The target offers a binder a mixed surface. Greasy helix side chains invite a nonpolar partner, but acidic and basic residues lie among them, and a neighboring loop presents polar backbone that a purely greasy surface would leave unsatisfied. A binder has to cover the first without neglecting the others. The target is NAD(P)H-nitrite reductase from Eubacteriales, possibly a single domain of it, and the binder is a three-helix minibinder of 79 residues. All structures and binding outcomes described here are computed predictions, not laboratory measurements.

Target sequence: MLKSLISKIFSKEQSQVVCGCMKVTAQEIVNAVKNGAKSFEEVQTVTKVGTGCGNCVESNKALVALLLK

Starting binder sequence: SRAEAYRIMIRAVRRTARRTARRILRAESNRDVERITLEGIREIRRLARRLGFSEMDTNAFGAGLNVLILEEYERMANN

Co-folded model of the target and the binder:
């Protein structure tokens, strides 16, 4: 019940783009980790985050590091 | 420096997630849970913008906070 409410709030944040060059959303990064990605490199392979340009690499590495802990 | 700004943000996200989860654990209504969660998100987004992060970087930090709030809440609730 509480998890459902928090997830609803999160869906708005998670729909936001976190990599403009490849049009990657926060939800896609979160989904990659949920589906078994164990490193930023694995997330990058699945989502293509940071492959078009380097602008979003560091912030999305930080996001993945937060998710994997 | 930019590296320092990332370290500040990661620490802030972790700290805010714990504080927000503790507040949510004690909240008495769903409206309070929503308010407390949104306050945490706004705090992190404001800090990122103040440190000069782009809108997309700010989005990444906000998303990271959301996930950590839930994880910290579940850890505390199951203790």
């Amino acid at each position: 019940m509480l998890k459902s409410l928090i997830s609803k709030i999160f869906s708005k944040e998670q729909s936001q783009v976190v990599c403009g060059c490849m049009k990657v959303t926060a939800q896609e990064i979160v989904n990659a980790v949920k589906n078994g990605a164990k490193s930023f490199e694995e997330v990058q392979t699945v989502t293509k985050v940071g492959t078009g340009c380097g602008n979003c690499v560091e912030s999305n590495k930080a996001l993945v590091a937060l998710l994997l802990k | 420096s930019r590296a320092e700004a990332y370290r500040i943000m990661i620490r802030a996200v972790r700290r805010t997630a714990r504080r927000t989860a503790r507040r949510i654990l004690r909240a008495e209504s769903n409206r309070d849970v929503e308010r407390i969660t949104l306050e945490g998100i706004r705090e992190i987004r404001r800090l990122a913008r103040r440190l000069g992060f782009s809108e997309m970087d700010t989005n990444a930090f906000g998303a990271g906070l959301n996930v950590l709030i839930l994880e910290e809440y579940e850890r505390m609730a199951n203790n």

In the starting model, binder helix 1 lies against target residues E58, S59, A62 and L66, with R2 forming a salt bridge to E58. Helix 2 meets L2, L5, I6 and I9, and its R45 pairs with E13. Helix 3 runs from the target loop at Q16 to G20, where N59 and M56 sit, to F10, V30 and L67. Each mutant below is compared with the parent sequence, meaning the best design so far.

**Mutant V13L, R45L**

The double mutant V13L, R45L is expected to be a weaker binder than the parent sequence, which stays unchanged. In the parent, V13 on helix 1 packs against target L66, while R45 on helix 2 forms a salt bridge with target E13 and a hydrogen bond to Q16. The model does not place this mutant confidently, so its new contacts cannot be read. Leucine cannot replace arginine's charge, which may contribute, but the two mutations are not separated.

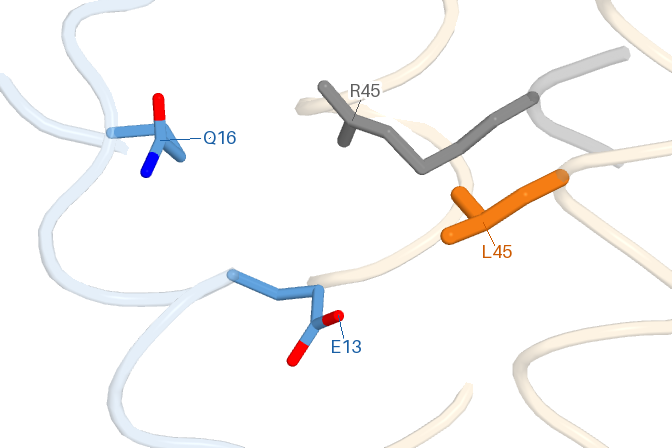
Close-up of R45L, with the old side chain in gray, the new one in orange and target residues E13 and Q16 in blue. In every panel, a dashed line is a polar contact in that particular model; the text counts only contacts that most of the models share.

**Mutant R45S, G64Y**

Combining R45S with G64Y gives a mutant that is also expected to be a weaker binder, and the parent sequence is kept. R45 makes the same polar contacts with target E13 and Q16 as before; G64, on helix 3, only grazes target L63 and L66. Again the mutant has no reliable placement. Serine is uncharged and probably cannot stand in for the salt bridge, though the bulky tyrosine could equally be responsible.

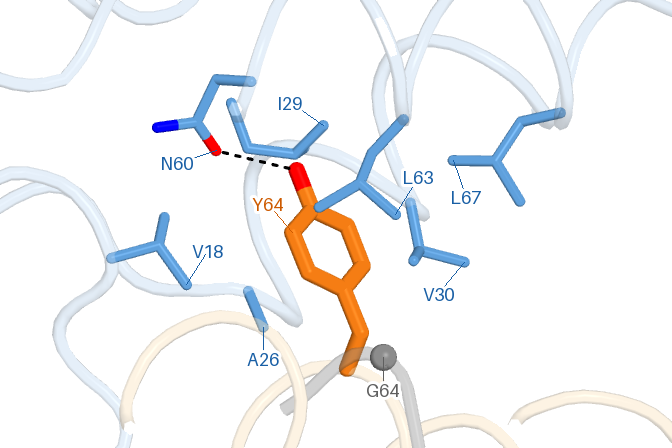
Close-up of G64Y, with target residues V18, A26, I29, V30, N60, L63 and L67.

**Mutant Y6F**

Y6F is expected to bind about as well as the parent sequence, and is not carried forward. Y6 sits on helix 1, packed against target E58, S59 and A62, and its side chain hydrogen-bonds to the backbone of S59. Phenylalanine keeps all three packing contacts and loses the hydrogen bond. The retained aromatic ring probably accounts for most of what this position contributes.

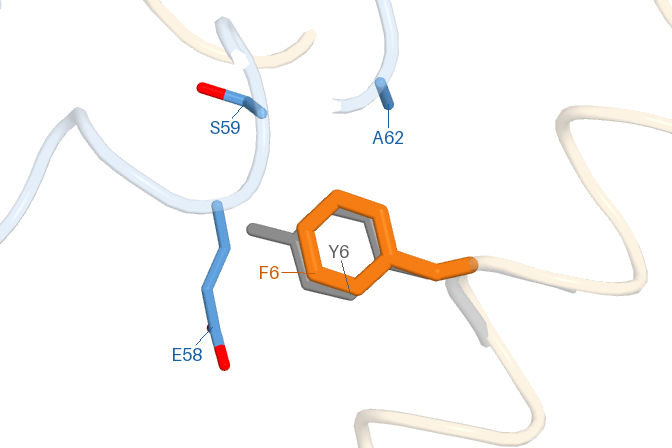
Close-up of Y6F, with target residues E58, S59 and A62.

**Mutant I41Q**

For I41Q, no real change in binding is expected, and the parent sequence stands. I41 on helix 2 packs against target E13, and so does the glutamine that replaces it. Around it, the modeled polar contacts rearrange: R45 loses its salt bridge with E13, while N66 gains a hydrogen bond to the same residue. One polar contact may roughly offset the other.

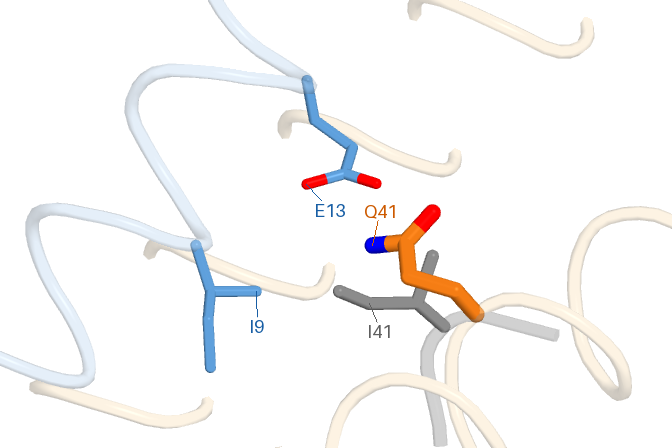
Close-up of I41Q, with target residues I9 and E13.

**Mutant I24L**

I24L, on helix 1, is predicted to be neither a stronger nor a weaker binder to any clear degree, so the parent sequence remains. Isoleucine packs against target I6; leucine makes only slight contact with L2 and I6. The two side chains are similar in size and equally nonpolar, which fits the small effect.

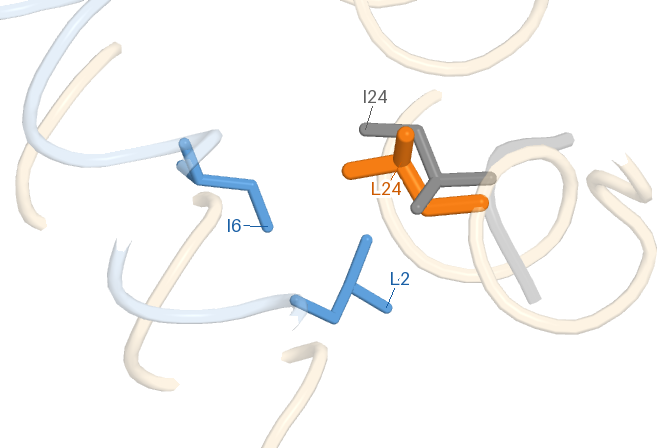
Close-up of I24L, with target residues L2 and I6.

**Mutant G62L**

The G62L mutant is expected to be a stronger binder, and it becomes the parent sequence. Glycine 62, on helix 3, has no side chain and hardly meets target E13, whereas leucine packs against it. Nearby, L38 now reaches target I9, A63 reaches L63 and L65 reaches F10. The model also loses the R2 salt bridge with E58, the Y6 hydrogen bond and L70's contact with F10. The added nonpolar contact plausibly outweighs these losses.

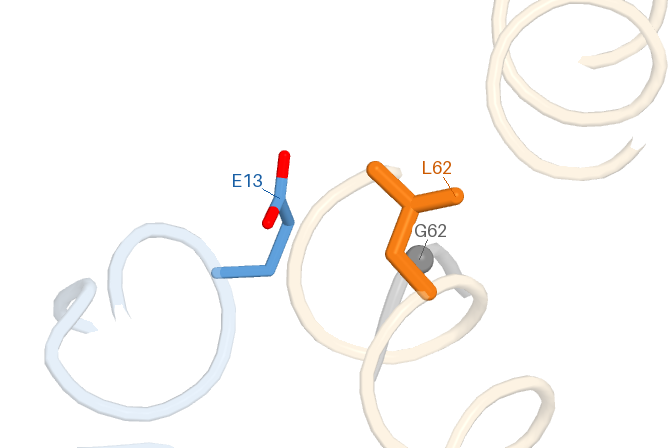
Close-up of G62L, with target residue E13.

**Mutant Y6F in the new parent**

Y6F, now made beside L62, is again expected to bind about as well as the parent sequence, which is retained. In this parent, Y6 packs against target E58 and S59 but no longer shows its hydrogen bond. Phenylalanine touches both residues and A62 as well. R2 regains its salt bridge with E58, while M56 loses contact with V17. With no hydrogen bond left to lose, the swap costs little on paper.

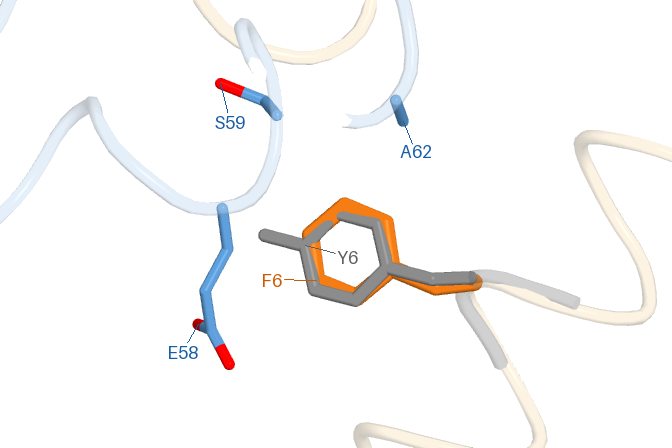
Close-up of Y6F in the G62L background, with target residues E58, S59 and A62.

**Mutant N66W, L68A**

Taken together, N66W and L68A leave expected binding roughly level, and neither is kept. Both positions are on helix 3. N66 packs against target F10; tryptophan spreads over S7, F10, Q14, Q27 and V30 and hydrogen-bonds to S7. L68 packs against target L66, a contact that alanine gives up. Gains at one position may cancel losses at the other, but the pair cannot show this.

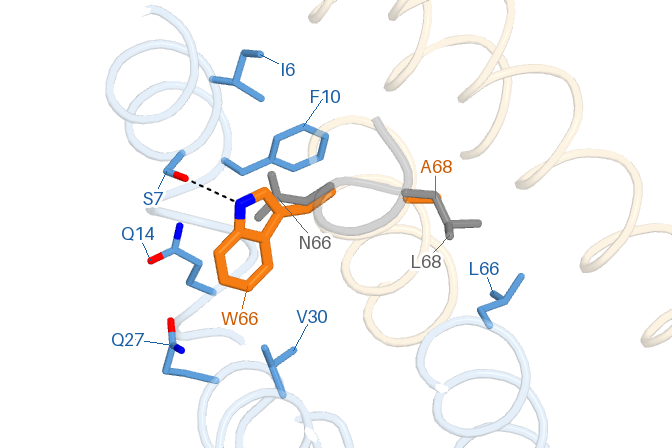
Close-up of N66W and L68A, with target residues I6, S7, F10, Q14, Q27, V30 and L66.

**Mutant T58I**

T58I is expected to be a stronger binder than the parent sequence and replaces it. Position 58 is on helix 3, yet neither threonine nor isoleucine makes a lasting contact with the target. The interface contacts therefore do not explain the improvement.

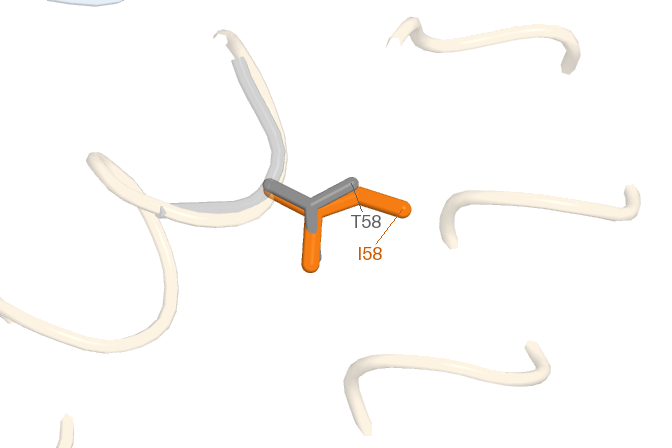
Close-up of T58I, where no target residue is close enough to be drawn.

**Mutant T37M**

With T37M, the mutant is expected to be a weaker binder, and the parent sequence is unchanged. T37 on helix 2 packs against target I9 and F10. Methionine keeps both and adds I6, but L38 loses its contact with I9, and R14 comes near the like-charged K69. The longer side chain may disturb its neighbors more than its extra contact repays.

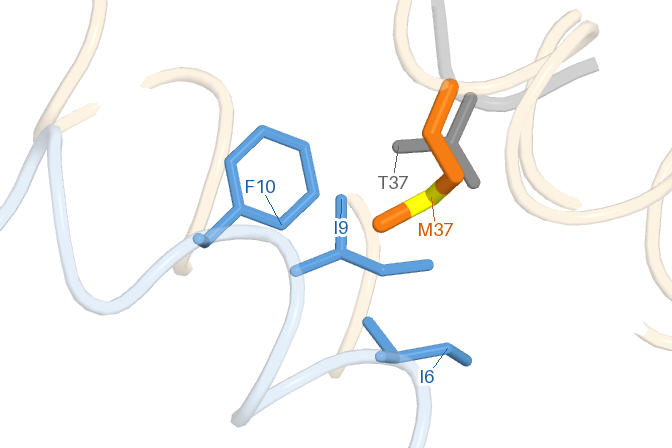
Close-up of T37M, with target residues I6, I9 and F10.

**Mutant N66L**

N66L is expected to be a far stronger binder and becomes the parent sequence. On helix 3, the parent's asparagine packs only against target F10; leucine packs against I9, F10 and E13. V67 also gains F10, and the backbone of A63 gains a hydrogen bond to Q14. On helix 2, T37 exchanges F10 for I6, V33 loses L2 and E34 loses I9. A nonpolar side chain likely suits I9 and F10 better than a polar amide does.

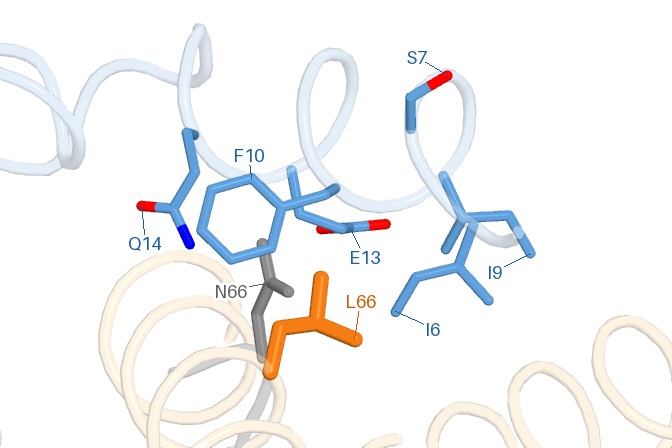
Close-up of N66L, with target residues I6, S7, I9, F10, E13 and Q14.

**Mutant V33T, A63H**

The pair V33T, A63H is expected to be a far weaker binder, so the parent sequence stays. On helix 2, threonine 33 keeps valine's contact with target L5. On helix 3, the backbone hydrogen bond from A63 to Q14 gives way to a histidine that packs against Q14, Q16, V18 and A26 and hydrogen-bonds to Q14 and the backbone of S15. Meanwhile, N59 loses Q16 and A60 loses L63. The bulk of histidine may displace these neighbors, but the mutations are not tested apart.

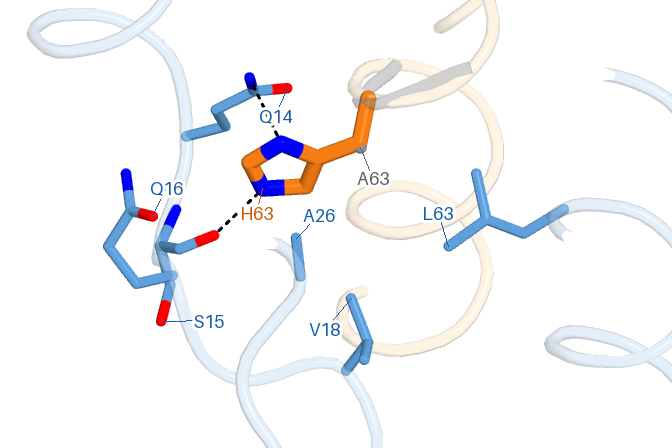
Close-up of A63H, with target residues Q14, S15, Q16, V18, A26 and L63.

**Mutant N59G**

N59G is predicted to bind far more weakly than the parent sequence, which is retained. N59, on helix 3, packs against target Q16, and its side chain hydrogen-bonds to the backbone of V17. Glycine leaves only faint contact with E13, Q16 and V18. A60 also loses S59, and A63 loses its backbone hydrogen bond to Q14. Glycine has no side chain with which to replace the amide's hydrogen bond, a likely part of the cost.

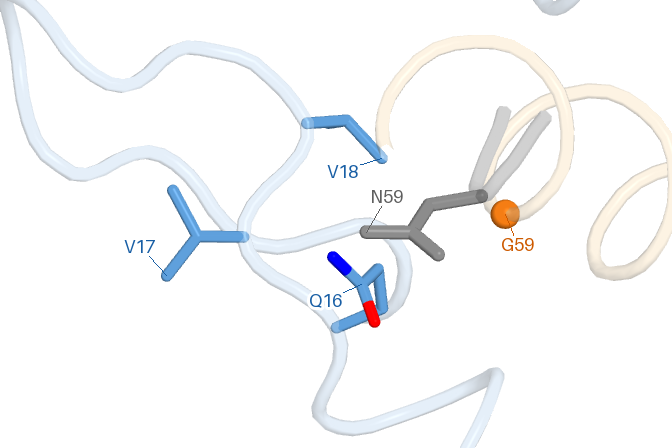
Close-up of N59G, with target residues Q16, V17 and V18.

**Mutant A60M, L62Y**

A60M with L62Y is expected to be a far weaker binder, and neither mutation is adopted. On helix 3, A60 packs against target V18, S59 and L63; methionine keeps the last two. Both leucine and tyrosine at position 62 pack against E13. Elsewhere R45 loses its salt bridge with E13 and L38 loses I9, although R2 regains E58. Two larger side chains may crowd this stretch, but the blame cannot be divided between them.

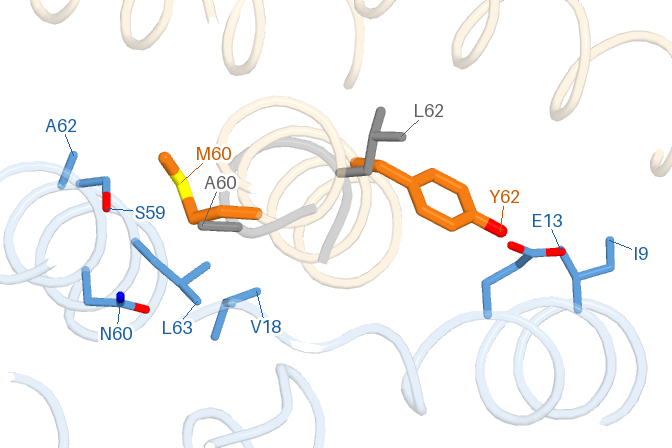
Close-up of A60M and L62Y, with target residues I9, E13, V18, S59, N60, A62 and L63.

**Mutant Y73F**

Y73F, near the end of helix 3, is expected to match the parent sequence, which does not change. Tyrosine and phenylalanine both pack against target L2. The hydroxyl group makes no listed contact with the target, so its removal plausibly matters little.

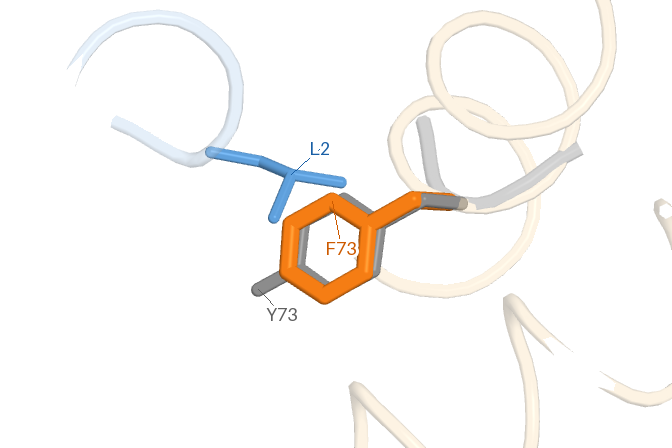
Close-up of Y73F, with target residue L2.

**Mutant E34L**

E34L is another mutant with about the same expected binding, and the parent sequence is kept. E34 on helix 2 only skims target I9, while leucine packs against I6. The new nonpolar contact looks suitable, but it brings no clear predicted gain, and the contacts do not show why.

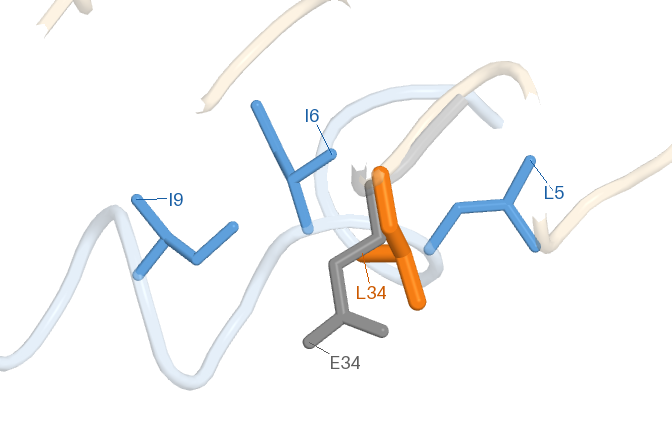
Close-up of E34L, with target residues L5, I6 and I9.

**Mutant Y6F, M56Q**

Y6F and M56Q together are expected to make a stronger binder, and both enter the parent sequence. On helix 1, F6 adds target A62 to the contacts with E58 and S59, and R2 regains its salt bridge with E58. On helix 3, M56 packs against V18, C19 and G20; glutamine keeps the first two, and its side chain hydrogen-bonds to the backbone of G20. That polar contact may help, since Y6F alone made little difference in earlier parents, but M56Q is not tested alone.

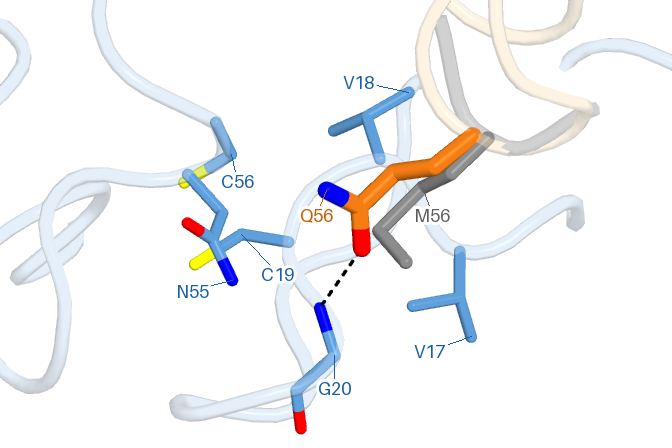
Close-up of M56Q, with target residues V17, V18, C19, G20, N55 and C56.

**Mutant F6M, L66H**

F6M with L66H is expected to be a far weaker binder, leaving the parent sequence in place. Methionine 6 still packs against target E58, S59 and A62. Binder L66 packs against I9, F10 and E13; histidine keeps F10 and gains S7, with a hydrogen bond, but loses I9 and E13. Swapping a nonpolar side chain for a more polar one is a plausible cause, though F6M may share in it.

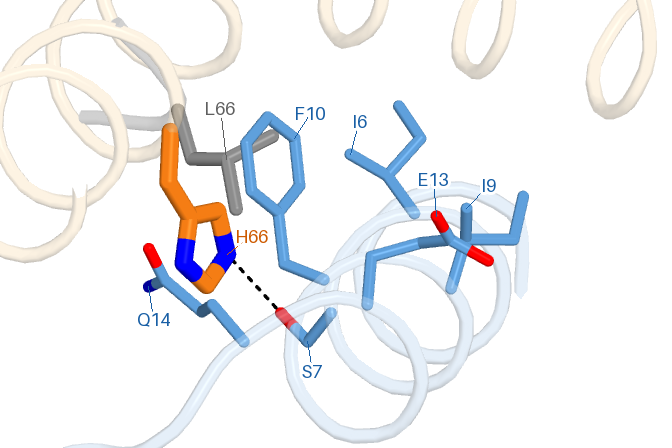
Close-up of L66H, with target residues I6, S7, I9, F10, E13 and Q14.

**Mutant V67E**

V67E is expected to be a far weaker binder, and the parent sequence is not altered. V67 on helix 3 packs against target F10, V30 and L67. Glutamate keeps V30 and L67 and forms a salt bridge with K34, but loses F10; binder L66 also loses I9, and A63 loses its backbone hydrogen bond to Q14. Placing a charge among nonpolar residues probably costs more than the salt bridge returns.

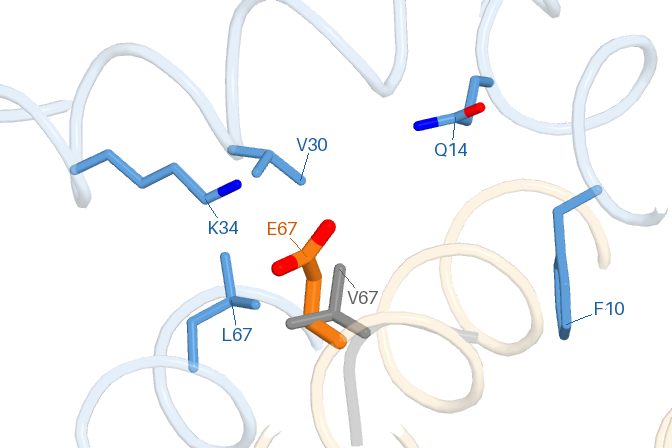
Close-up of V67E, with target residues F10, Q14, V30, K34 and L67.

**The best design**

The best design is the parent sequence that carries Y6F, M56Q, T58I, G62L and N66L. It is expected to be a far stronger binder than the starting sequence.

Final binder sequence: SRAEAFRIMIRAVRRTARRTARRILRAESNRDVERITLEGIREIRRLARRLGFSEQDINAFLAGLLVLILEEYERMANN

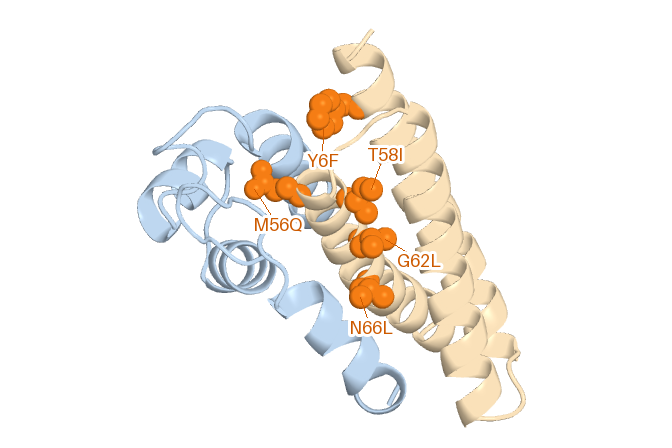
The whole final complex, with the target in pale blue, the binder in pale orange and the side chains that differ from the start as orange spheres.

**What this target wants from a binder**

The predictions favor a nonpolar center on helix 3. Position 66 wants leucine, facing target I9, F10 and E13: asparagine is far weaker there, and the tryptophan and histidine variants, each tested with a second mutation, show no advantage. Position 67 wants valine against F10, V30 and L67, and a negative charge there is best avoided. Leucine at 62 is favored over glycine; tyrosine fared badly, but only alongside A60M.

The loop from Q16 to G20 calls for polar partners. Asparagine at 59, bonded to the backbone of V17, should stay. Glutamine at 56 can reach the backbone of G20, although its benefit is seen only together with Y6F. Small alanines at 60 and 63 are the cautious choice, since larger replacements appear only in much weaker double mutants.

On helix 1, position 6 accepts either tyrosine or phenylalanine against E58, S59 and A62. On helix 2, threonine at 37 is favored over methionine, and keeping arginine at 45, opposite E13, is prudent: both mutants lacking it are predicted to be weaker, though each carries another mutation. Positions 24, 34, 41 and 73 tolerate the single changes tried. Isoleucine at 58 is favored for reasons the contacts do not reveal. Overall, the predictions favor nonpolar side chains facing I9, F10 and V30, side chains that can hydrogen-bond along the loop, and caution about adding bulk or charge where helix 3 already fits closely.